How does an antibody grip a surface where acidic and basic side chains sit among exposed backbone groups and small hydrophobic patches? Each polar group it covers gives up water and needs a new partner. That is the problem posed by our target, a carboxymuconolactone decarboxylase-like domain-containing protein from the Bacteroidota/Chlorobiota group.

Here is the target sequence: MCRQLKRKALPPEFFSEVLLHLTLFLGYPTVLEALGVLSHSVGHRLRSPSLAPRGRSTVKKGRALFRSVYGKQTHRVLLNLDRLHPGLATHILDEAYGRIMSRGGIDFSEREIVNVVILFIQGYRKQLYSHLRGALRSGVQRVELANVLRYTGSLSSLDAKSVIRILEKINARGAPRPF

And here is the starting antibody Fv: VH: QVQLVQSGAEVKKPGSSVKVSCKASGYTSLLTYMHWVRQAPGQGLEWIGYIRLSYGSPEYNQKFKDKATITADESTNTAYMELSSLRSEDTAVYYCARRFDGLAYWGQGTLVTVSS VL: DIQMTQSPSTLSASVGDRVTITCSASSSTYFLHWYQQKPGKAPKLLIYTIDNLKSGVPARFSGSGSGTEFTLTISSLQPDDFATYYCHQNFQGRSTFGQGTKVEVK

All the structures and binding effects you will meet are computed, and would need confirming by experiment. Antibody residues carry HC or LC, for heavy or light chain, and residues without a prefix belong to the target. Numbering runs sequentially along each chain. Every step is compared with the baseline, the best design so far.

We begin with HC D101N, which is predicted to strengthen binding. In CDR-H3, HC Asp101 sits close to Asp107, pairing like charges. Asparagine keeps the hydrogen bonds to Asp107 and the Phe108 backbone and adds one to the Ile106 backbone. Removing the repulsion while keeping the shape probably explains the gain. This becomes the baseline.

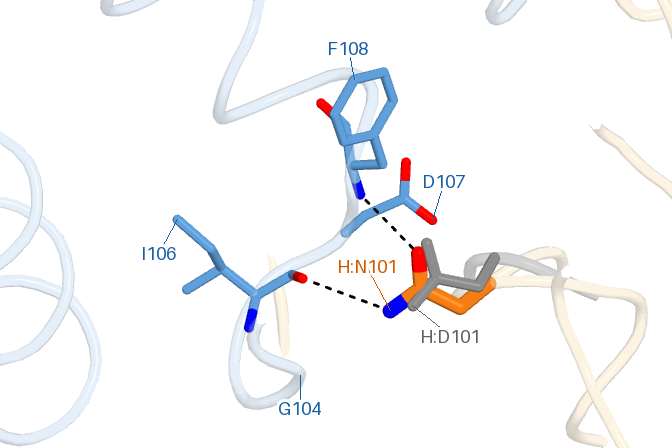
HC D101N beside Ile106, Asp107 and Phe108, with the old side chain gray, the new one orange and target residues blue. Only one of the repeated predictions is pictured each time, with dashes for its possible hydrogen bonds; the text goes by what most predictions agree on, which may be fewer bonds.

Next, HC S29Y + HC F100Y + LC Q92E scores below the baseline. HC position 29 only grazes the target either way. HC Tyr100 gains a hydrogen bond to Glu110, but HC Asn101 trades its Ile106 and Phe108 backbone partners for Gly105, and LC Glu92 loses the glutamine's bond to Arg173. We cannot assign the loss to any one mutation.

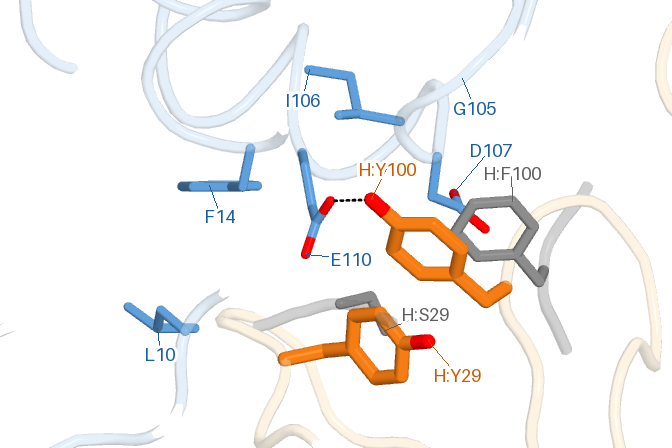
HC F100Y and HC S29Y with Leu10, Phe14, Asp107 and Glu110.

HC Y50I + HC S54V + LC R94G is predicted to bind far worse. In the baseline, HC Tyr50 rests against Gln141, HC Ser54 hydrogen-bonds to Gln4, and LC Arg94 has no lasting contact. The mutant cannot be placed reliably on the target, so the cause stays open.

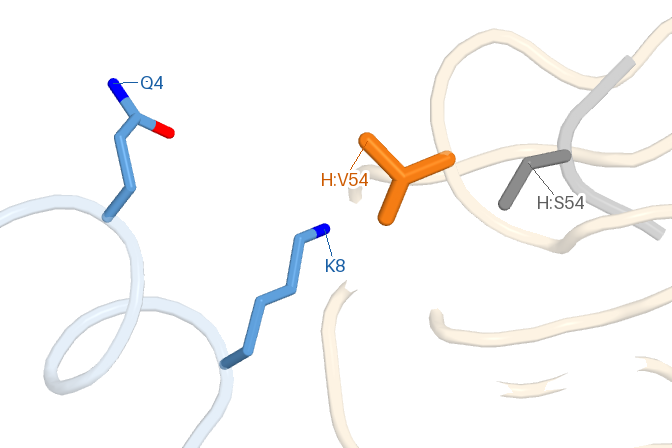
HC S54V near Gln4 and Lys8.

HC F100Y alone is inferior by the score. HC Phe100 lies along Gly105, Ile106 and Asp107. The added hydroxyl brings hydrogen bonds to Glu110 and the Gly105 backbone, but neighboring HC Asn101 loses its Ile106 bond and its packing on Asp107. In this setting, the new bonds may not repay that disturbance.

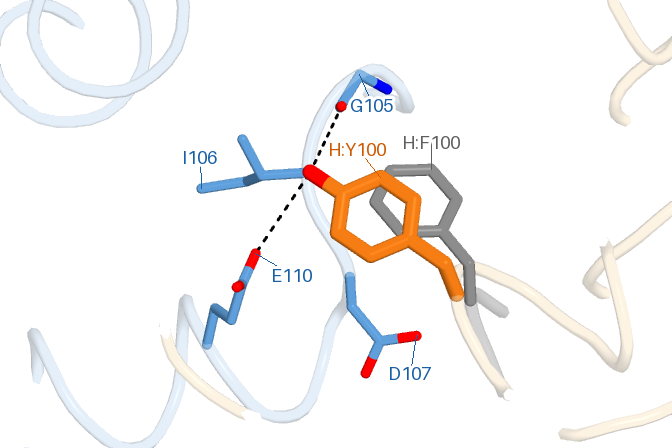
HC F100Y with Gly105, Ile106, Asp107 and Glu110.

With LC Q92E, the score is essentially unchanged. This CDR-L3 residue keeps its packing and its backbone-to-backbone bond with Arg137, while losing the Arg173 hydrogen bond. You might expect an acid to suit these arginines, but no salt bridge appears. We keep glutamine.

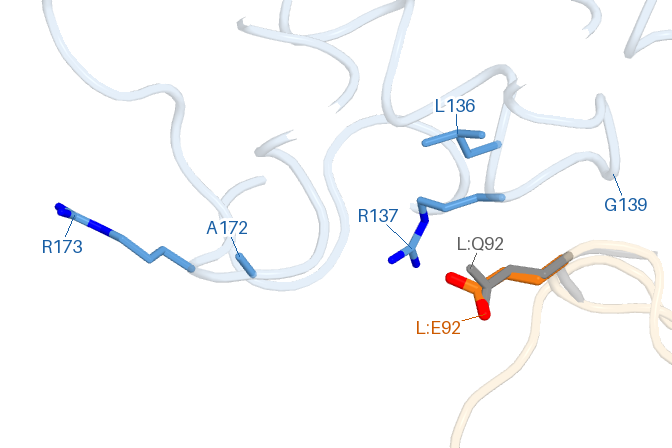
LC Q92E near Arg137 and Arg173.

HC T32N also scores level with the baseline, which stays. In CDR-H1, threonine hydrogen-bonds to Lys8, whereas asparagine only brushes it. That bond seems to contribute little, perhaps because water serves the lysine equally well.

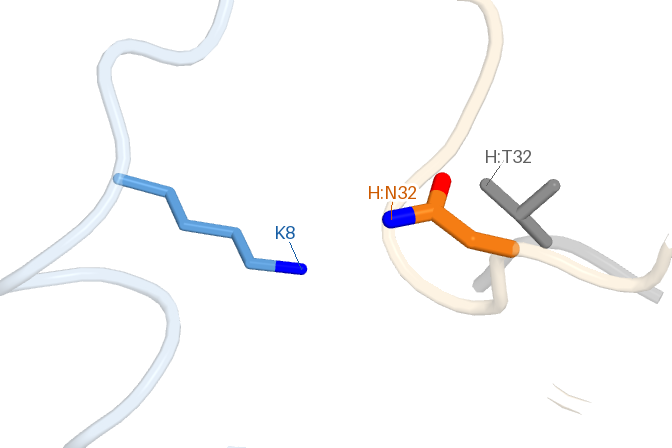
HC T32N beside Lys8.

Now HC R52S + HC S54T + HC F100Y, which is predicted to bind better. In CDR-H2, HC Ser52 gives up the arginine's salt bridge to Glu144, and HC Thr54 loses the bond to Gln4. However, HC Tyr33 now hydrogen-bonds to Glu144 and packs against Val140, HC Leu30 reaches Ile113, and HC Tyr100 bonds to Glu110. Removing the long arginine may let the loops settle differently. Since HC F100Y scores lower alone, context evidently matters, though we cannot separate the contributions. All three mutations enter the baseline.

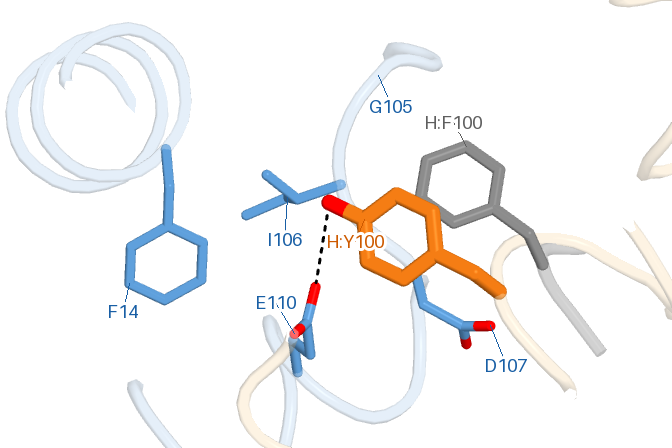
HC F100Y with Phe14, Ile106, Asp107 and Glu110.

HC N101Y is predicted to weaken binding. The ring gains packing against Phe108, but the asparagine's bond to the Gly105 backbone disappears, as does the contact between LC Phe31 and Phe108. A compact, neutral amide appears to suit this loop better than either an acid or a bulky ring.

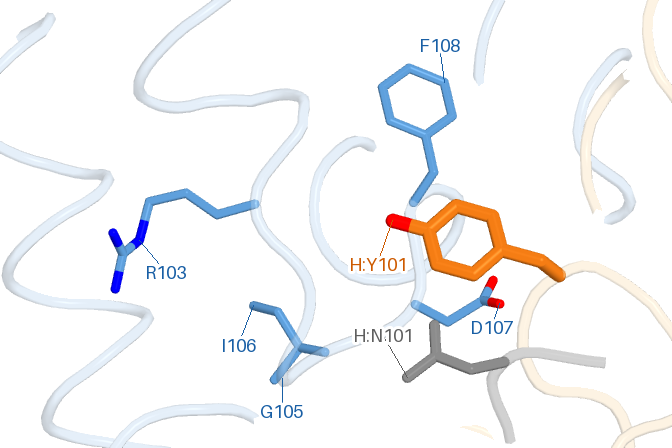
HC N101Y beside Gly105, Asp107 and Phe108.

The combination HC T28I + HC Y33V + LC G93S scores below the baseline. HC position 28 and LC position 93 remain marginal contacts. Valine, meanwhile, loses everything HC Tyr33 provides: packing on Val140 and Gln141, and hydrogen bonds to Glu144 and the Gln141 backbone. That makes it the likeliest cause, although it is not isolated here.

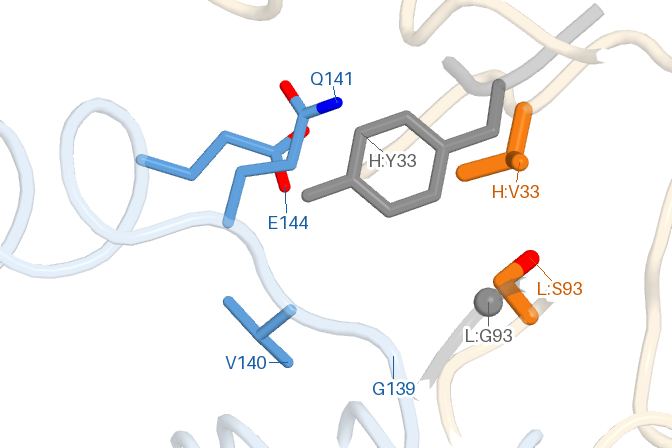
HC Y33V and LC G93S near Val140, Gln141 and Glu144.

HC Y33T probes that position alone, and is predicted to bind worse. Threonine also has a hydroxyl, yet makes no lasting contact, and HC Leu31 loses its packing on Glu110 and Glu144. Together with valine, this suggests that the position needs the reach and surface of the ring.

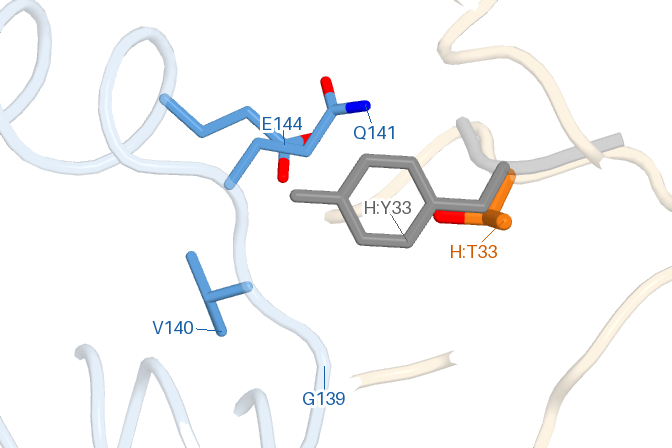
HC Y33T near Val140, Gln141 and Glu144.

HC Y100K + LC F91Q + LC G93V is inferior by the score. Lysine looks like a natural partner for Asp107 and Glu110, but it merely skims them, giving up the tyrosine's bond and packing with Glu110. LC Gln91 exchanges packing on Arg137 for a bond to the Ser68 backbone, and LC Val93 has no stable contact. Losing the aromatic surfaces may be the cost.

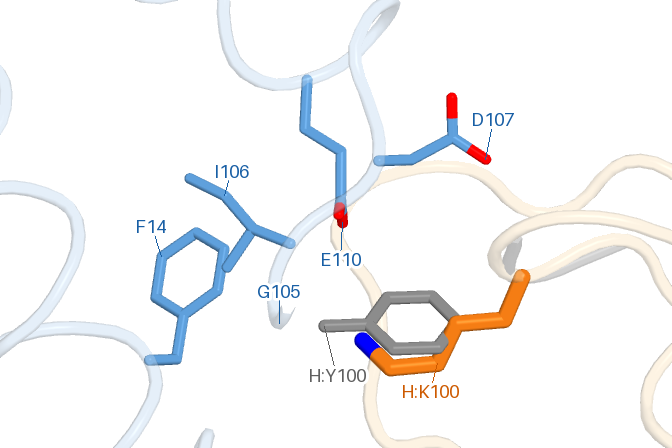
HC Y100K with Gly105, Asp107 and Glu110.

HC Y27A leaves the score about where it was. The tyrosine only grazes Ala9, and alanine makes no lasting contact, so there is apparently little to lose at this edge of CDR-H1. The baseline stands.

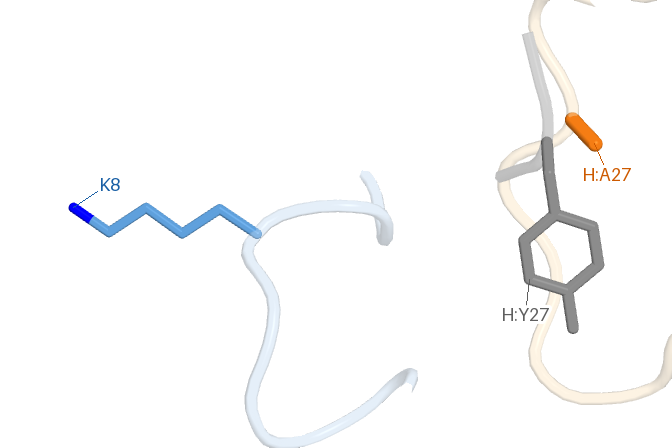
HC Y27A near Lys8.

For HC L31R + HC N101T + LC Q92W, the prediction is weaker binding. HC Arg31 forms salt bridges with Glu110 and Glu144, which the leucine simply packs against. LC Trp92 gives up Arg173 but spreads over Leu136, Asn171 and Ala172. HC Thr101 loses the Gly105 bond, and the contact between HC Leu30 and Ile113 goes too. The contacts alone do not explain the result, though burying charge may cost more than the bridges return.

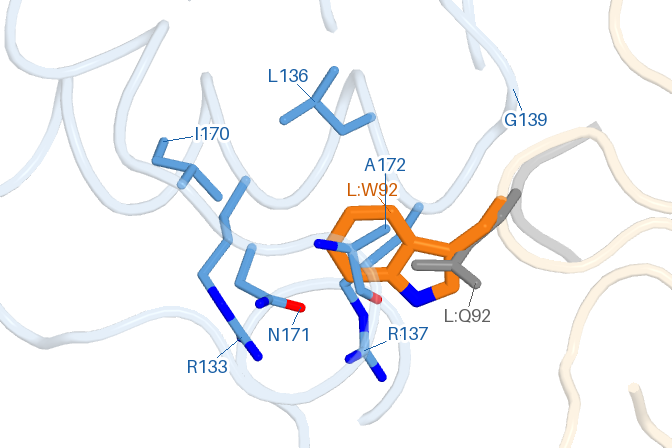
LC Q92W with Leu136, Arg137, Asn171 and Ala172.

HC Y55L + LC Y30R + LC G93A scores far below the baseline, and yields no dependable model of the complex. It removes the HC Tyr55 ring from Val143, Glu144 and Asn147, and the LC Tyr30 ring from Ala64, Leu65 and Ser68. Either loss could matter, as could replacing the flexible glycine.

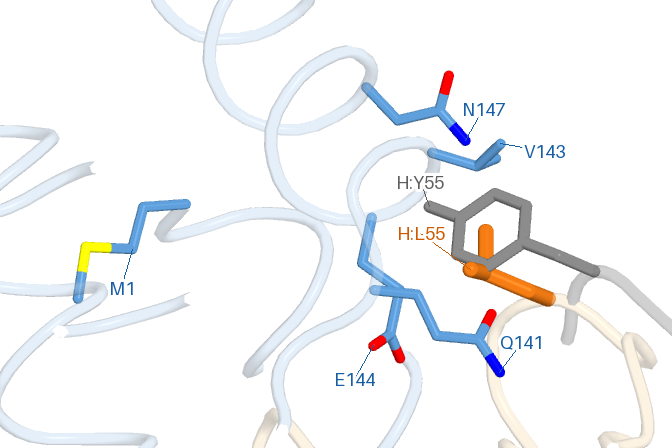
HC Y55L near Val143, Glu144 and Asn147.

The milder LC Y30F makes no appreciable difference to predicted binding. Phenylalanine still covers Ala64 and Leu65, and touches Lys61 in place of Ser68. The hydroxyl seems dispensable in this CDR-L1 contact, but with no gain, tyrosine stays.

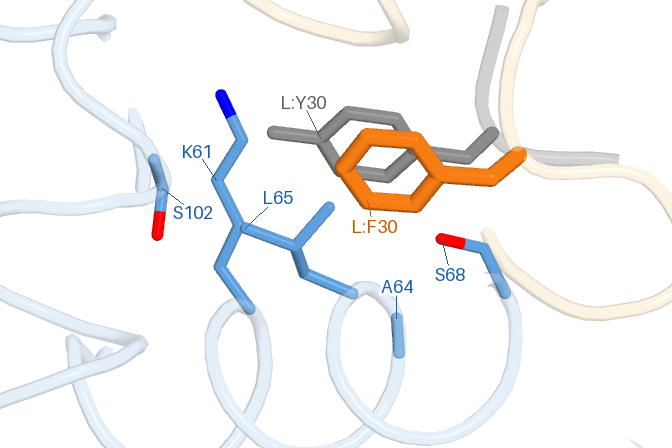
LC Y30F with Lys61, Ala64, Leu65 and Ser68.

HC L30Y + LC D51K + LC G93L is predicted to weaken binding greatly. In the baseline, HC Leu30 nestles among Leu5, Phe14, Glu110 and Ile113, while LC Asp51 forms a salt bridge with Lys61. Tyrosine could crowd the pocket, and lysine could repel Lys61. With no trustworthy placement of the mutant, these remain guesses.

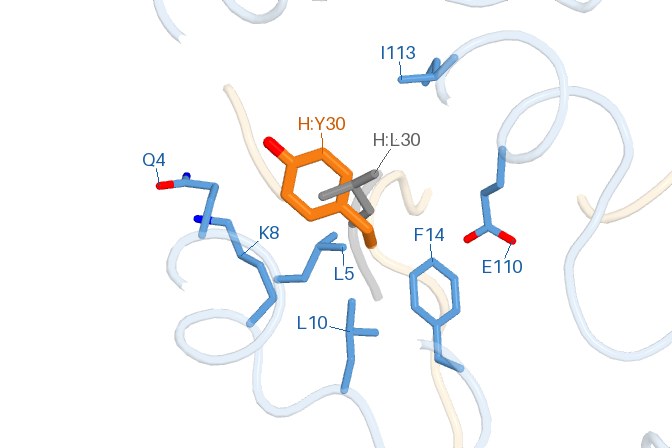
HC L30Y with Leu5, Phe14, Glu110 and Ile113.

LC F91L scores much the same as the baseline and is not adopted. Leucine packs against Arg137 as phenylalanine does, suggesting that a nonpolar side chain suffices here without being aromatic.

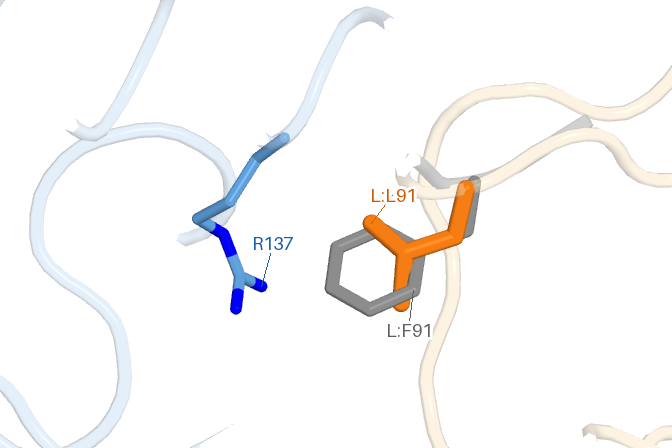
LC F91L beside Arg137.

The best design overall is therefore HC R52S + HC S54T + HC F100Y + HC D101N. It scores far above the start, and its interface is modelled with confidence.

Here is its sequence: VH: QVQLVQSGAEVKKPGSSVKVSCKASGYTSLLTYMHWVRQAPGQGLEWIGYISLTYGSPEYNQKFKDKATITADESTNTAYMELSSLRSEDTAVYYCARRYNGLAYWGQGTLVTVSS VL: DIQMTQSPSTLSASVGDRVTITCSASSSTYFLHWYQQKPGKAPKLLIYTIDNLKSGVPARFSGSGSGTEFTLTISSLQPDDFATYYCHQNFQGRSTFGQGTKVEVK

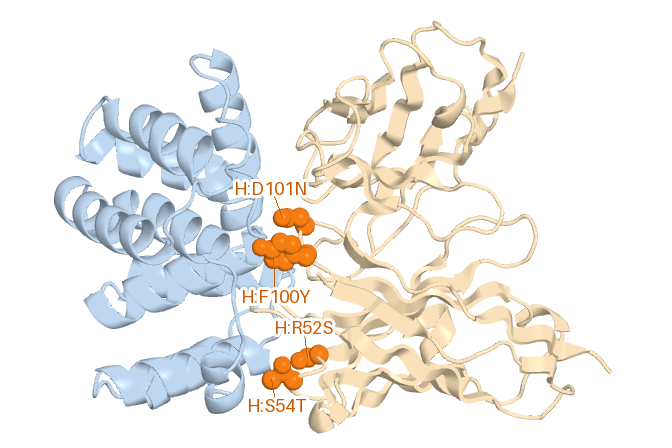
The whole final complex, with the target pale blue, the antibody pale orange and side chains that differ from the start as orange spheres.

So what does this target want? The predictions most clearly favor a compact, neutral amide at HC 101, against the backbone around Asp107, and a tyrosine at HC 33, reaching Val140, Gln141 and Glu144. They favor tyrosine at HC 100, facing Glu110, only in company with HC Ser52 and HC Thr54.

The modelled interface also rests on HC Leu30 and HC Leu31 near Ile113, HC Tyr50 and HC Tyr55 along Gln141 to Asn147, and salt bridges from HC Arg99 to Asp107 and LC Asp51 to Lys61, although none is tested alone. Either tyrosine or phenylalanine serves at LC 30, and phenylalanine or leucine at LC 91.

The predictions argue against an acid or a bulky ring at HC 101, and against short side chains at HC 33. Be cautious about replacing LC Gly93, since every design that does so scores lower, always alongside other mutations. And do not assume that an extra hydrogen bond or an opposite charge will improve predicted binding: check what happens to its neighbors.